Mutating a nanobody against a bacterial putative pterin-4-alpha-carbinolamine dehydratase

Target, the putative dehydratase: MTIQPASDQHLQAFLNSHPHWTVHNQKLHGQWVFENFVQAFAFMTAVALTAEAANHHPDWSNQYQRVTIDLTTHEAGGITQRDFELAEQIDRIVDHFQQGK

Starting nanobody, numbered sequentially along its chain: QVQLVESGGGLVQAGGSLRLSCAASGFTEVPYDMYWYRQAPGKEREWVAAILSGDDAAEYADSVKGRFTISRDNAKNTVYLQMNSLKPEDTAVYYCYVTDLPDYWGQGTQVTVSA

A model of the two together, with the target as the first chain:
């Protein structure tokens, strides 16, 4: 079963309503700077568990209090509905950190 | 704390140009990804452009690609949006934005493009 990359219109609509995310190199791109490393790592731990449950995993990196996440569907060669869904789950995790701070 | 102040808006004829500025203050540590959004009355907010913190890579919405250029002066902690070949549909309040915890938005600057 071949999944297709999202249309330009669908991507634009997603970006309009999800300000944590932008597009870069055909990937959804988000960056967050946390108060300290412990908070950054806790965020990544929550994301890792969510990604594993969804069987869809980010390309990501961490440098001290900064976390960078890129989402794409490699087998489709671009951004798909699977990426939008994981991005929304990540946004909910981010909201929990904003409520606590 | 963090403040984002947009400026450079105004009234311009179609085909004209404006340069918007977003001055950022109150950031203590690292450069951030910075974005421009716009919102016309009665319409939903629209992402326009982004400049990324790592290598100043720029991304644009299809509706402005080739007409708008985003750039950054890290020494002044200021992001610019050069808007050329303006069209009436570009009329909106333009906001700069930084994702952080909590997220930061500027108050906006009005751009009006007359036919």
């Amino acid at each position: 079963m071949t999944i297709q990359p999202a249309s330009d219109q669908h991507l634009q609509a997603f970006l309009n309503s999800h300000p944590h995310w932008t597009v870069h190199n055909q990937k959804l791109h988000g960056q967050w700077v946390f108060e300290n490393f412990v908070q950054a790592f806790a965020f990544m731990t929550a994301v890792a568990l969510t990604a594993e449950a969804a069987n869809h995993h980010p390309d990501w990196s961490n440098q001290y209090q900064r976390v960078t996440i890129d989402l794409t569907t490699h087998e489709a060669g671009g951004i798909t509905q699977r990426d939008f869904e994981l991005a929304e789950q990540i946004d909910r995790i981010v909201d929990h950190f904003q409520q606590g701070k | 704390q963090v403040q984002l102040v947009e400026s450079g808006g105004g009234l311009v004829q179609a085909g004209g140009s404006l340069r918007l500025s977003c001055a950022a203050s109150g950031f203590t540590e690292v450069p951030y990804d910075m974005y421009w959004y716009r919102q016309a009355p009665g319409k939903e907010r629209e992402w326009v452009a982004a400049i990324l913190s790592g290598d100043d890579a720029a991304e644009y919405a299809d509706s402005v690609k080739g007409r708008f250029t985003i750039s950054r002066d890290n020494a002044k902690n200021t992001v610019y949006l050069q808007m050329n070949s303006l069209k009436p549909e570009d009329t909106a309040v333009y906001y700069c934005y930084v994702t952080d915890l909590p997220d930061y938005w500027g108050q906006g600057t009005q751009v009006t493009v007359s036919a």

All structures and binding outcomes described here are computational predictions, and none has been measured.

1. In comparison to the starting design, the binder carrying D103S in CDR3 shows a predicted gain in affinity. The aspartate hydrogen-bonds to Q98 on a target helix, whereas the serine only grazes target H20. Framework residue E46 also loses its contact with target N16. These contacts do not explain the gain, although shedding a charge that is costly to desolvate may contribute. This mutant becomes the reference.

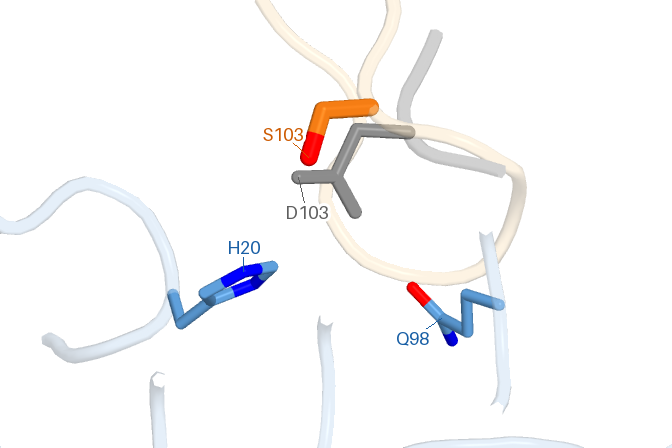
D103S near target H20 and Q98, with the old side chain in gray, the new one in orange and target residues in blue. The close-ups each come from a single predicted structure, whose polar contacts are dashed; the description keeps to bonds found in a majority of the models.

2. P31D+Y32V in CDR1, together with D100W in CDR3, seems to help binding in the model. D100 hydrogen-bonds to the backbone of target V33, while W100 lays its indole against target W32 and V33, a plausible fit for these nonpolar strand residues. D31 makes a backbone hydrogen bond to target R66, which the proline only brushes. V32 lightly touches target Q31, V33 and R66, where the tyrosine has no lasting contact. Binder D33 and T99 also gain hydrogen bonds to target Q31, and T99 meets target H20. The credit cannot be divided among the three mutations, and all are carried forward.

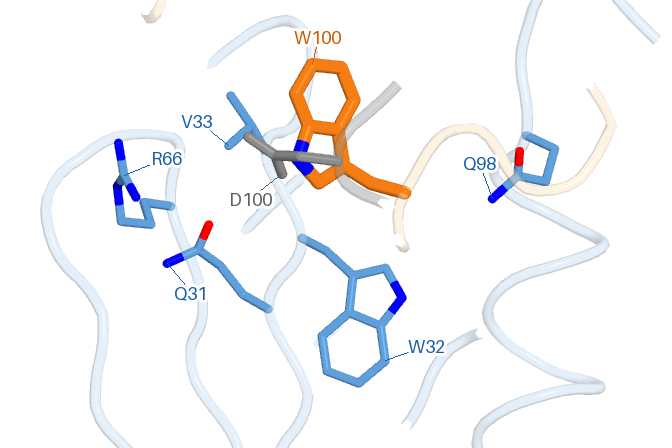
D100W with target Q31, W32, V33, R66 and Q98.

3. With E29F+T99W+L101R introduced, the predicted affinity rises. In CDR3, T99 reaches only target H20 and Q31, but W99 spreads across H20, W32, V33, F34, V94 and Q98, a largely aromatic and aliphatic surface suited to a broad ring. L101 only skims target Q98, whereas R101 hydrogen-bonds to the backbone of target V33 and F34 and lies along F34 and E35. In CDR1, F29 has no stable contact, giving up the glutamate's hydrogen bond to target Q65 and salt bridge with R66. Elsewhere, binder Y35 and Y37 gain hydrogen bonds to the target H20 backbone, while binder D31 and D33 lose their bonds to target R66 and Q31. The new CDR3 contacts probably outweigh the losses, and the triple mutant becomes the reference.

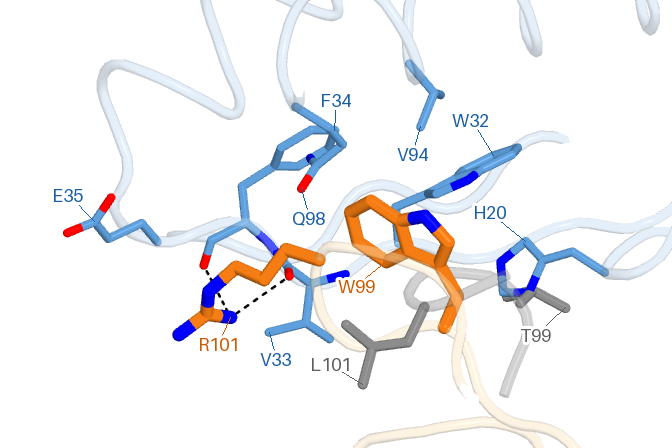
T99W and L101R with target H20, W32, V33, F34, E35, V94 and Q98.

4. Binding-wise, the Y97A mutant is predicted to be severely impaired. Y97, at the base of CDR3, rests against P19 and H20 in a target loop, and with alanine there the complex cannot be modelled reliably. Aromatic rings pair well with both proline and histidine, and a methyl group is presumably too small to cover either. The reference keeps Y97.

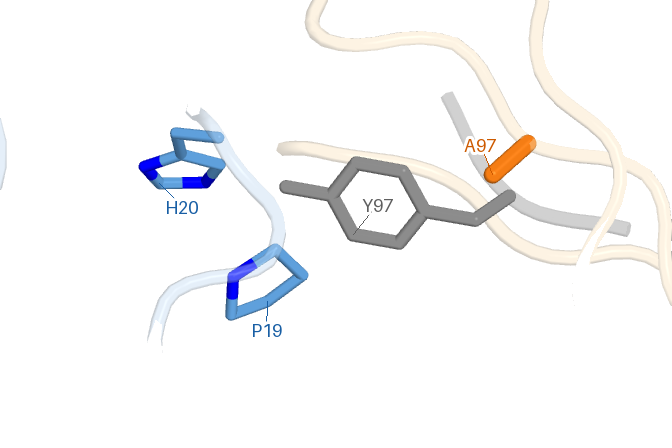
Y97A beside target P19 and H20.

5. Relative to the reference, the binder carrying Y97T shows a large predicted loss of affinity. No dependable binding arrangement emerges. Threonine has a hydroxyl, as tyrosine does, but holds it close to the backbone and offers no flat face to target P19 and H20. A hydroxyl alone appears to be no substitute, and the mutation is dropped.

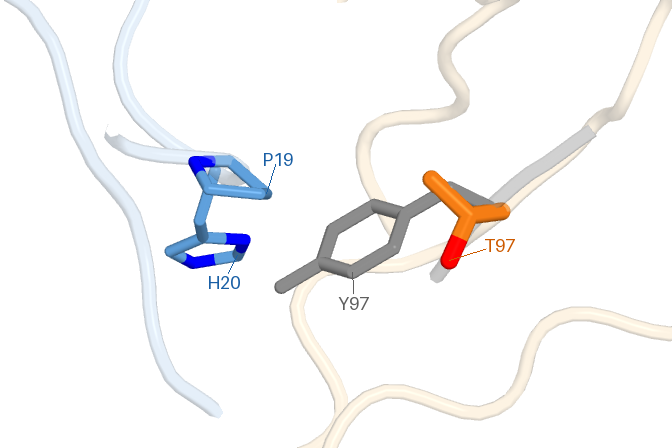
Y97T laid onto the reference pose, with target P19 and H20.

6. Y35F, in CDR1, appears to help binding according to the prediction. The tyrosine touches target H20 and hydrogen-bonds to its backbone. Phenylalanine gives up that bond, keeps the H20 contact and adds one with T22 on the adjoining target strand. The ring therefore seems to be the useful part. A buried hydroxyl must repay the cost of leaving water, and this one may not, perhaps because binder Y37 already bonds to the backbone of the same residue. F35 joins the reference.

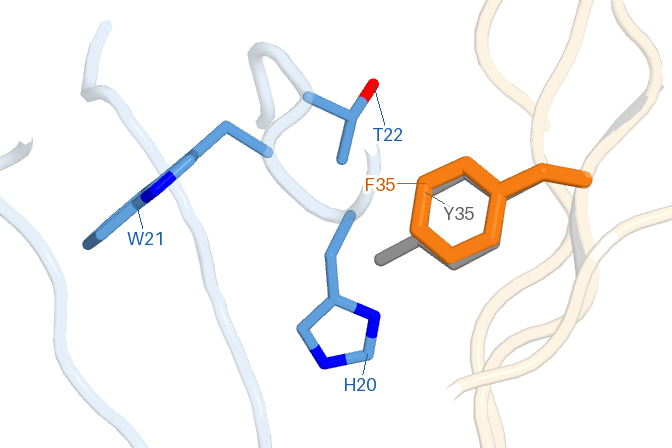
Y35F with target H20, W21 and T22.

7. With Y97S+R101T+S103T introduced in CDR3, the computed affinity falls sharply. The model finds no convincing placement for this mutant. It lacks both the ring that covers target P19 and H20 and the long arginine that reaches the backbone of target V33 and F34, while S103 has only a glancing contact with target Q98 to lose. Mutants 4 and 5 suggest that losing Y97 could be enough, so little can be concluded about the other two mutations. None is kept.

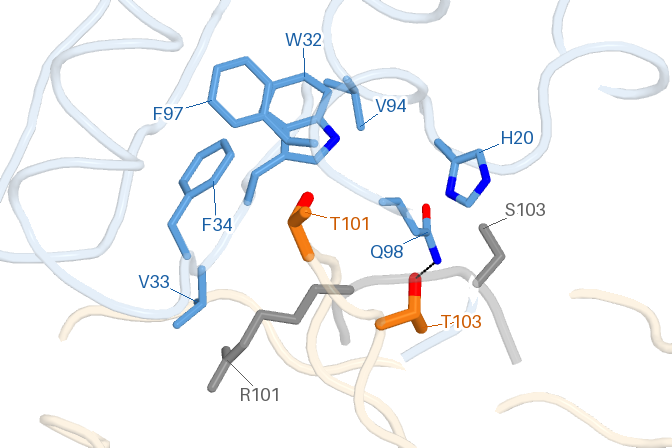
R101T and S103T with target H20, W32, V33, F34, V94, F97 and Q98.

8. In binding terms, the L52W mutant is predicted to be greatly impaired. In the reference, this CDR2 leucine sits against H24 and H29 on the target's strands. With tryptophan, the binder's position becomes uncertain. Although an indole can stack with histidine, it may be too bulky for a site that leucine already fits. L52 stays.

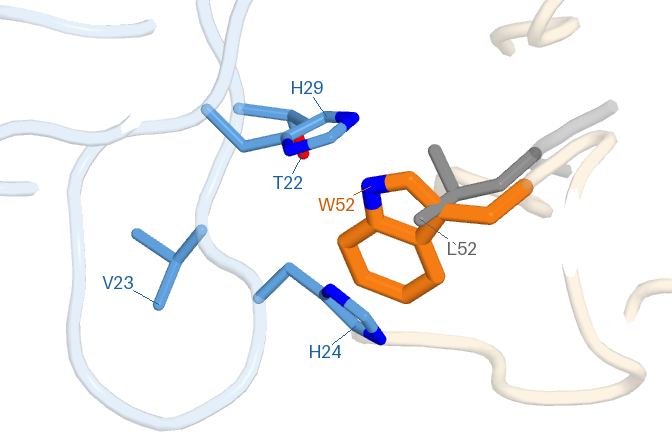
L52W with target T22, V23, H24 and H29.

9. Compared with the reference, the binder carrying A50L+L52F+R101K shows a steep drop in predicted affinity. No trustworthy complex is obtained. The two CDR2 mutations add bulk where A50 meets target T22 and L52 meets target H24 and H29, so crowding is plausible. In CDR3, lysine keeps the positive charge but lacks the guanidinium group with which arginine can bridge neighboring backbone carbonyls, such as those of target V33 and F34. Any of the three could be responsible, and all are discarded.

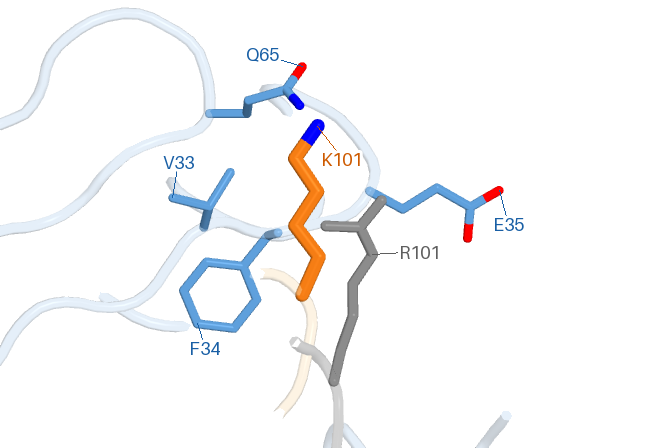
R101K with target V33, F34, E35 and Q65.

10. D31P, which restores the starting residue in CDR1, seems to hurt binding in the model. The aspartate makes only faint contact with target Q31, V33 and R66, while the proline gains a backbone hydrogen bond to R66. The contacts therefore do not account for the decline. Aspartate may benefit from the nearby positive charge of R66, or proline may constrain the loop unfavorably. D31 is retained.

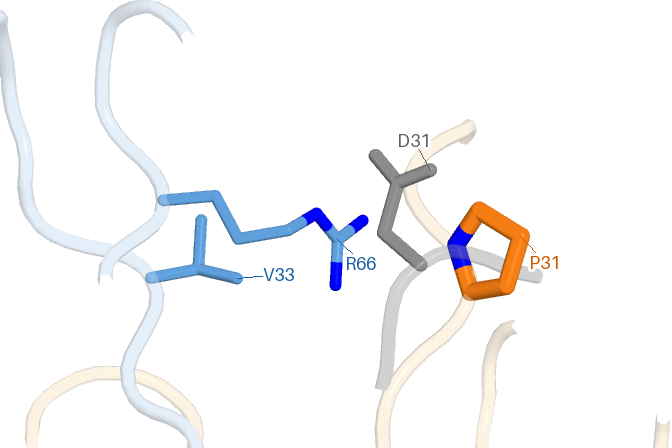
D31P near target V33 and R66.

11. With D31R+S53T+A57S introduced, the expected affinity falls a long way. The resulting complex is too uncertain for its contacts to be read. In CDR1, D31R puts a positive charge near target R66. In CDR2, S53T adds a methyl group to a serine that hydrogen-bonds to target Q31, and A57S adds a hydroxyl at a marginal contact with target H24. Repulsion and crowding are both possible, but neither is tested alone. The reference is unchanged.

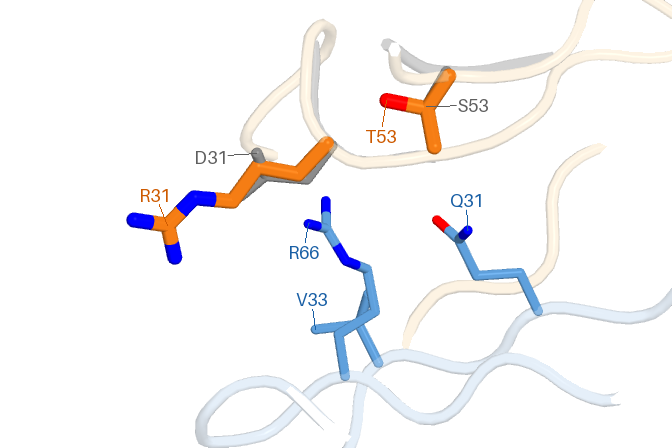
D31R and S53T with target Q31, V33 and R66.

12. For binding, the W99R mutant is predicted to be much impaired. The CDR3 arginine still touches target H20 and W32 and adds a hydrogen bond to the H20 backbone, but it no longer reaches V33, F34 or V94. The disturbance spreads: binder F35 and Y37 lose their interactions with target H20, and A50 parts from target T22, although W47 gains a contact with target V23. A slender, charged side chain apparently cannot replace broad nonpolar coverage. This supports a major role for W99 in mutant 3, and the tryptophan stays.

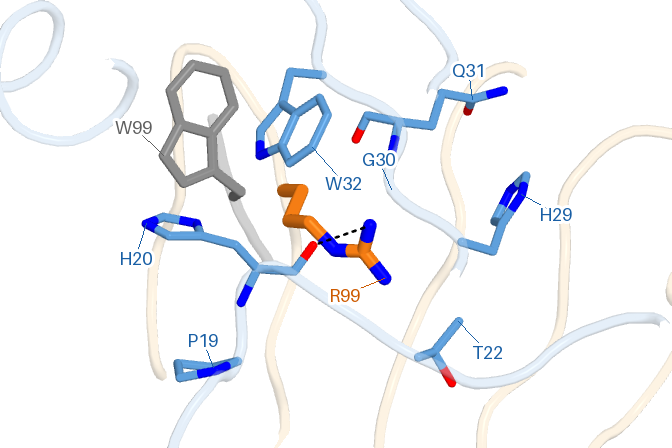
W99R with target P19, H20, T22, H29, G30, Q31 and W32.

13. Against the reference, the binder carrying L52Q in CDR2 shows a large loss of computed affinity. Glutamine keeps the contact with target H29 but loses H24, and binder W99 slips away from target V33. The amide gains no hydrogen bond to compensate. Together with mutant 8, this suggests that the site needs both moderate size and a nonpolar surface. Leucine is kept.

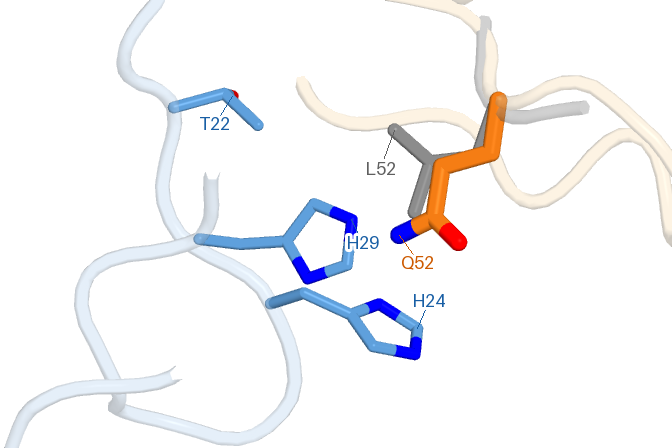
L52Q with target T22, H24 and H29.

14. Y97T, tried again on a reference that now includes F35, seems to hurt predicted binding badly. As in mutant 5, the model cannot settle the binder on the target once the ring over target P19 and H20 is gone. The change at binder position 35 evidently does not relieve the dependence on Y97, and threonine is again set aside.

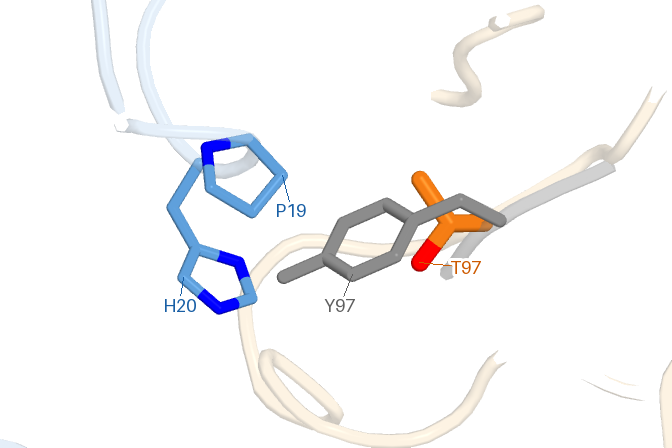
Y97T beside target P19 and H20.

15. With F35N+S53V+Y97W introduced, the modelled affinity drops steeply. No reliable bound structure results. F35N removes the CDR1 ring that touches target H20 and T22, S53V removes the CDR2 hydroxyl that bonds to target Q31, and Y97W enlarges the ring next to target P19 and H20. With three contacts altered at once, this mutant cannot show whether tryptophan alone would be tolerated at position 97. None of the mutations is carried forward.

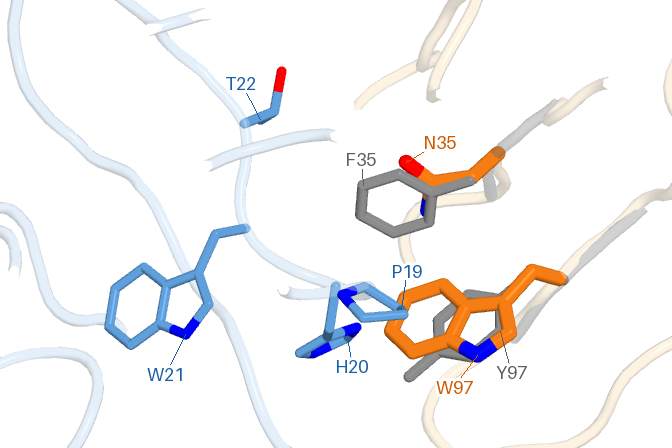
Y97W and F35N laid onto the reference pose, with target P19, H20, W21 and T22.

16. Binding-wise, the Y97L mutant is predicted to be heavily impaired. Leucine maintains the contact with target P19 but not H20. Binder Y37 trades its hydrogen bond to the target H20 backbone for one to the L15 backbone and a contact with N16, and R101 loses its bond to the target V33 backbone. Hydrophobicity alone thus seems insufficient: the tyrosine probably spans both loop residues and helps hold the rest of the interface in place. Y97 is retained.

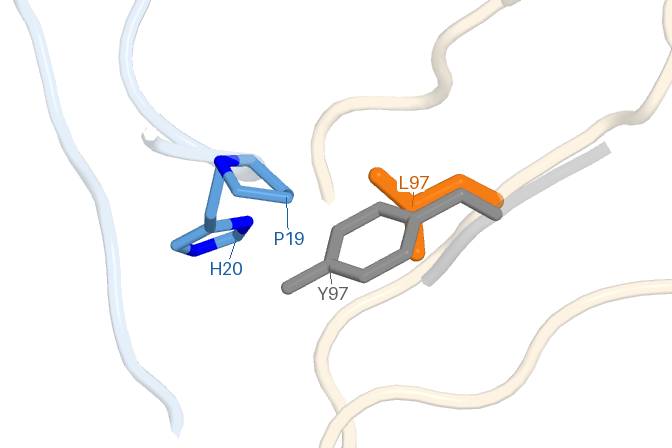
Y97L beside target P19 and H20.

The best design overall is mutant 6, which carries E29F+P31D+Y32V+Y35F+T99W+D100W+L101R+D103S. Its interface is modelled with confidence, and it is predicted to bind far better than the starting nanobody.

Final sequence: QVQLVESGGGLVQAGGSLRLSCAASGFTFVDVDMFWYRQAPGKEREWVAAILSGDDAAEYADSVKGRFTISRDNAKNTVYLQMNSLKPEDTAVYYCYVWWRPSYWGQGTQVTVSA

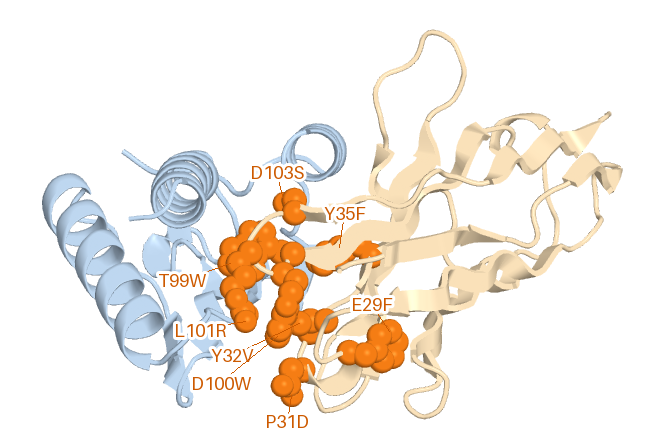
The whole final complex, with the target in pale blue, the binder in pale orange and the side chains that differ from the start as orange spheres.

The predictions favor a binder that surrounds target H20 with aromatic rings. Y97 covers target P19 and H20, F35 covers H20 and T22, and W99 extends from H20 across W32, V33, F34 and V94. Beside them, W100 against target V33 and R101 along the V33 and F34 backbone belong to the favored set, although neither is tested alone. At target H24 and H29, the preference is for a medium-sized nonpolar side chain, L52. Aspartate is favored over proline at binder position 31, and serine over aspartate at 103.

The final model also retains contacts whose individual worth is untested. In CDR2, A50 meets target T22, S53 bonds to Q31 and E59 bonds to H24. In the framework, Y37 and W105 flank target P19, and W47 lies against the helix bearing Q12, L15 and N16.

The predictions argue against small or aliphatic residues at binder position 97, arginine at 99, and tryptophan or glutamine at 52. They also caution against choosing residues for hydrogen bonds alone: Y35F and D103S each give one up and improve predicted binding, whereas D31P and W99R each add one and weaken it.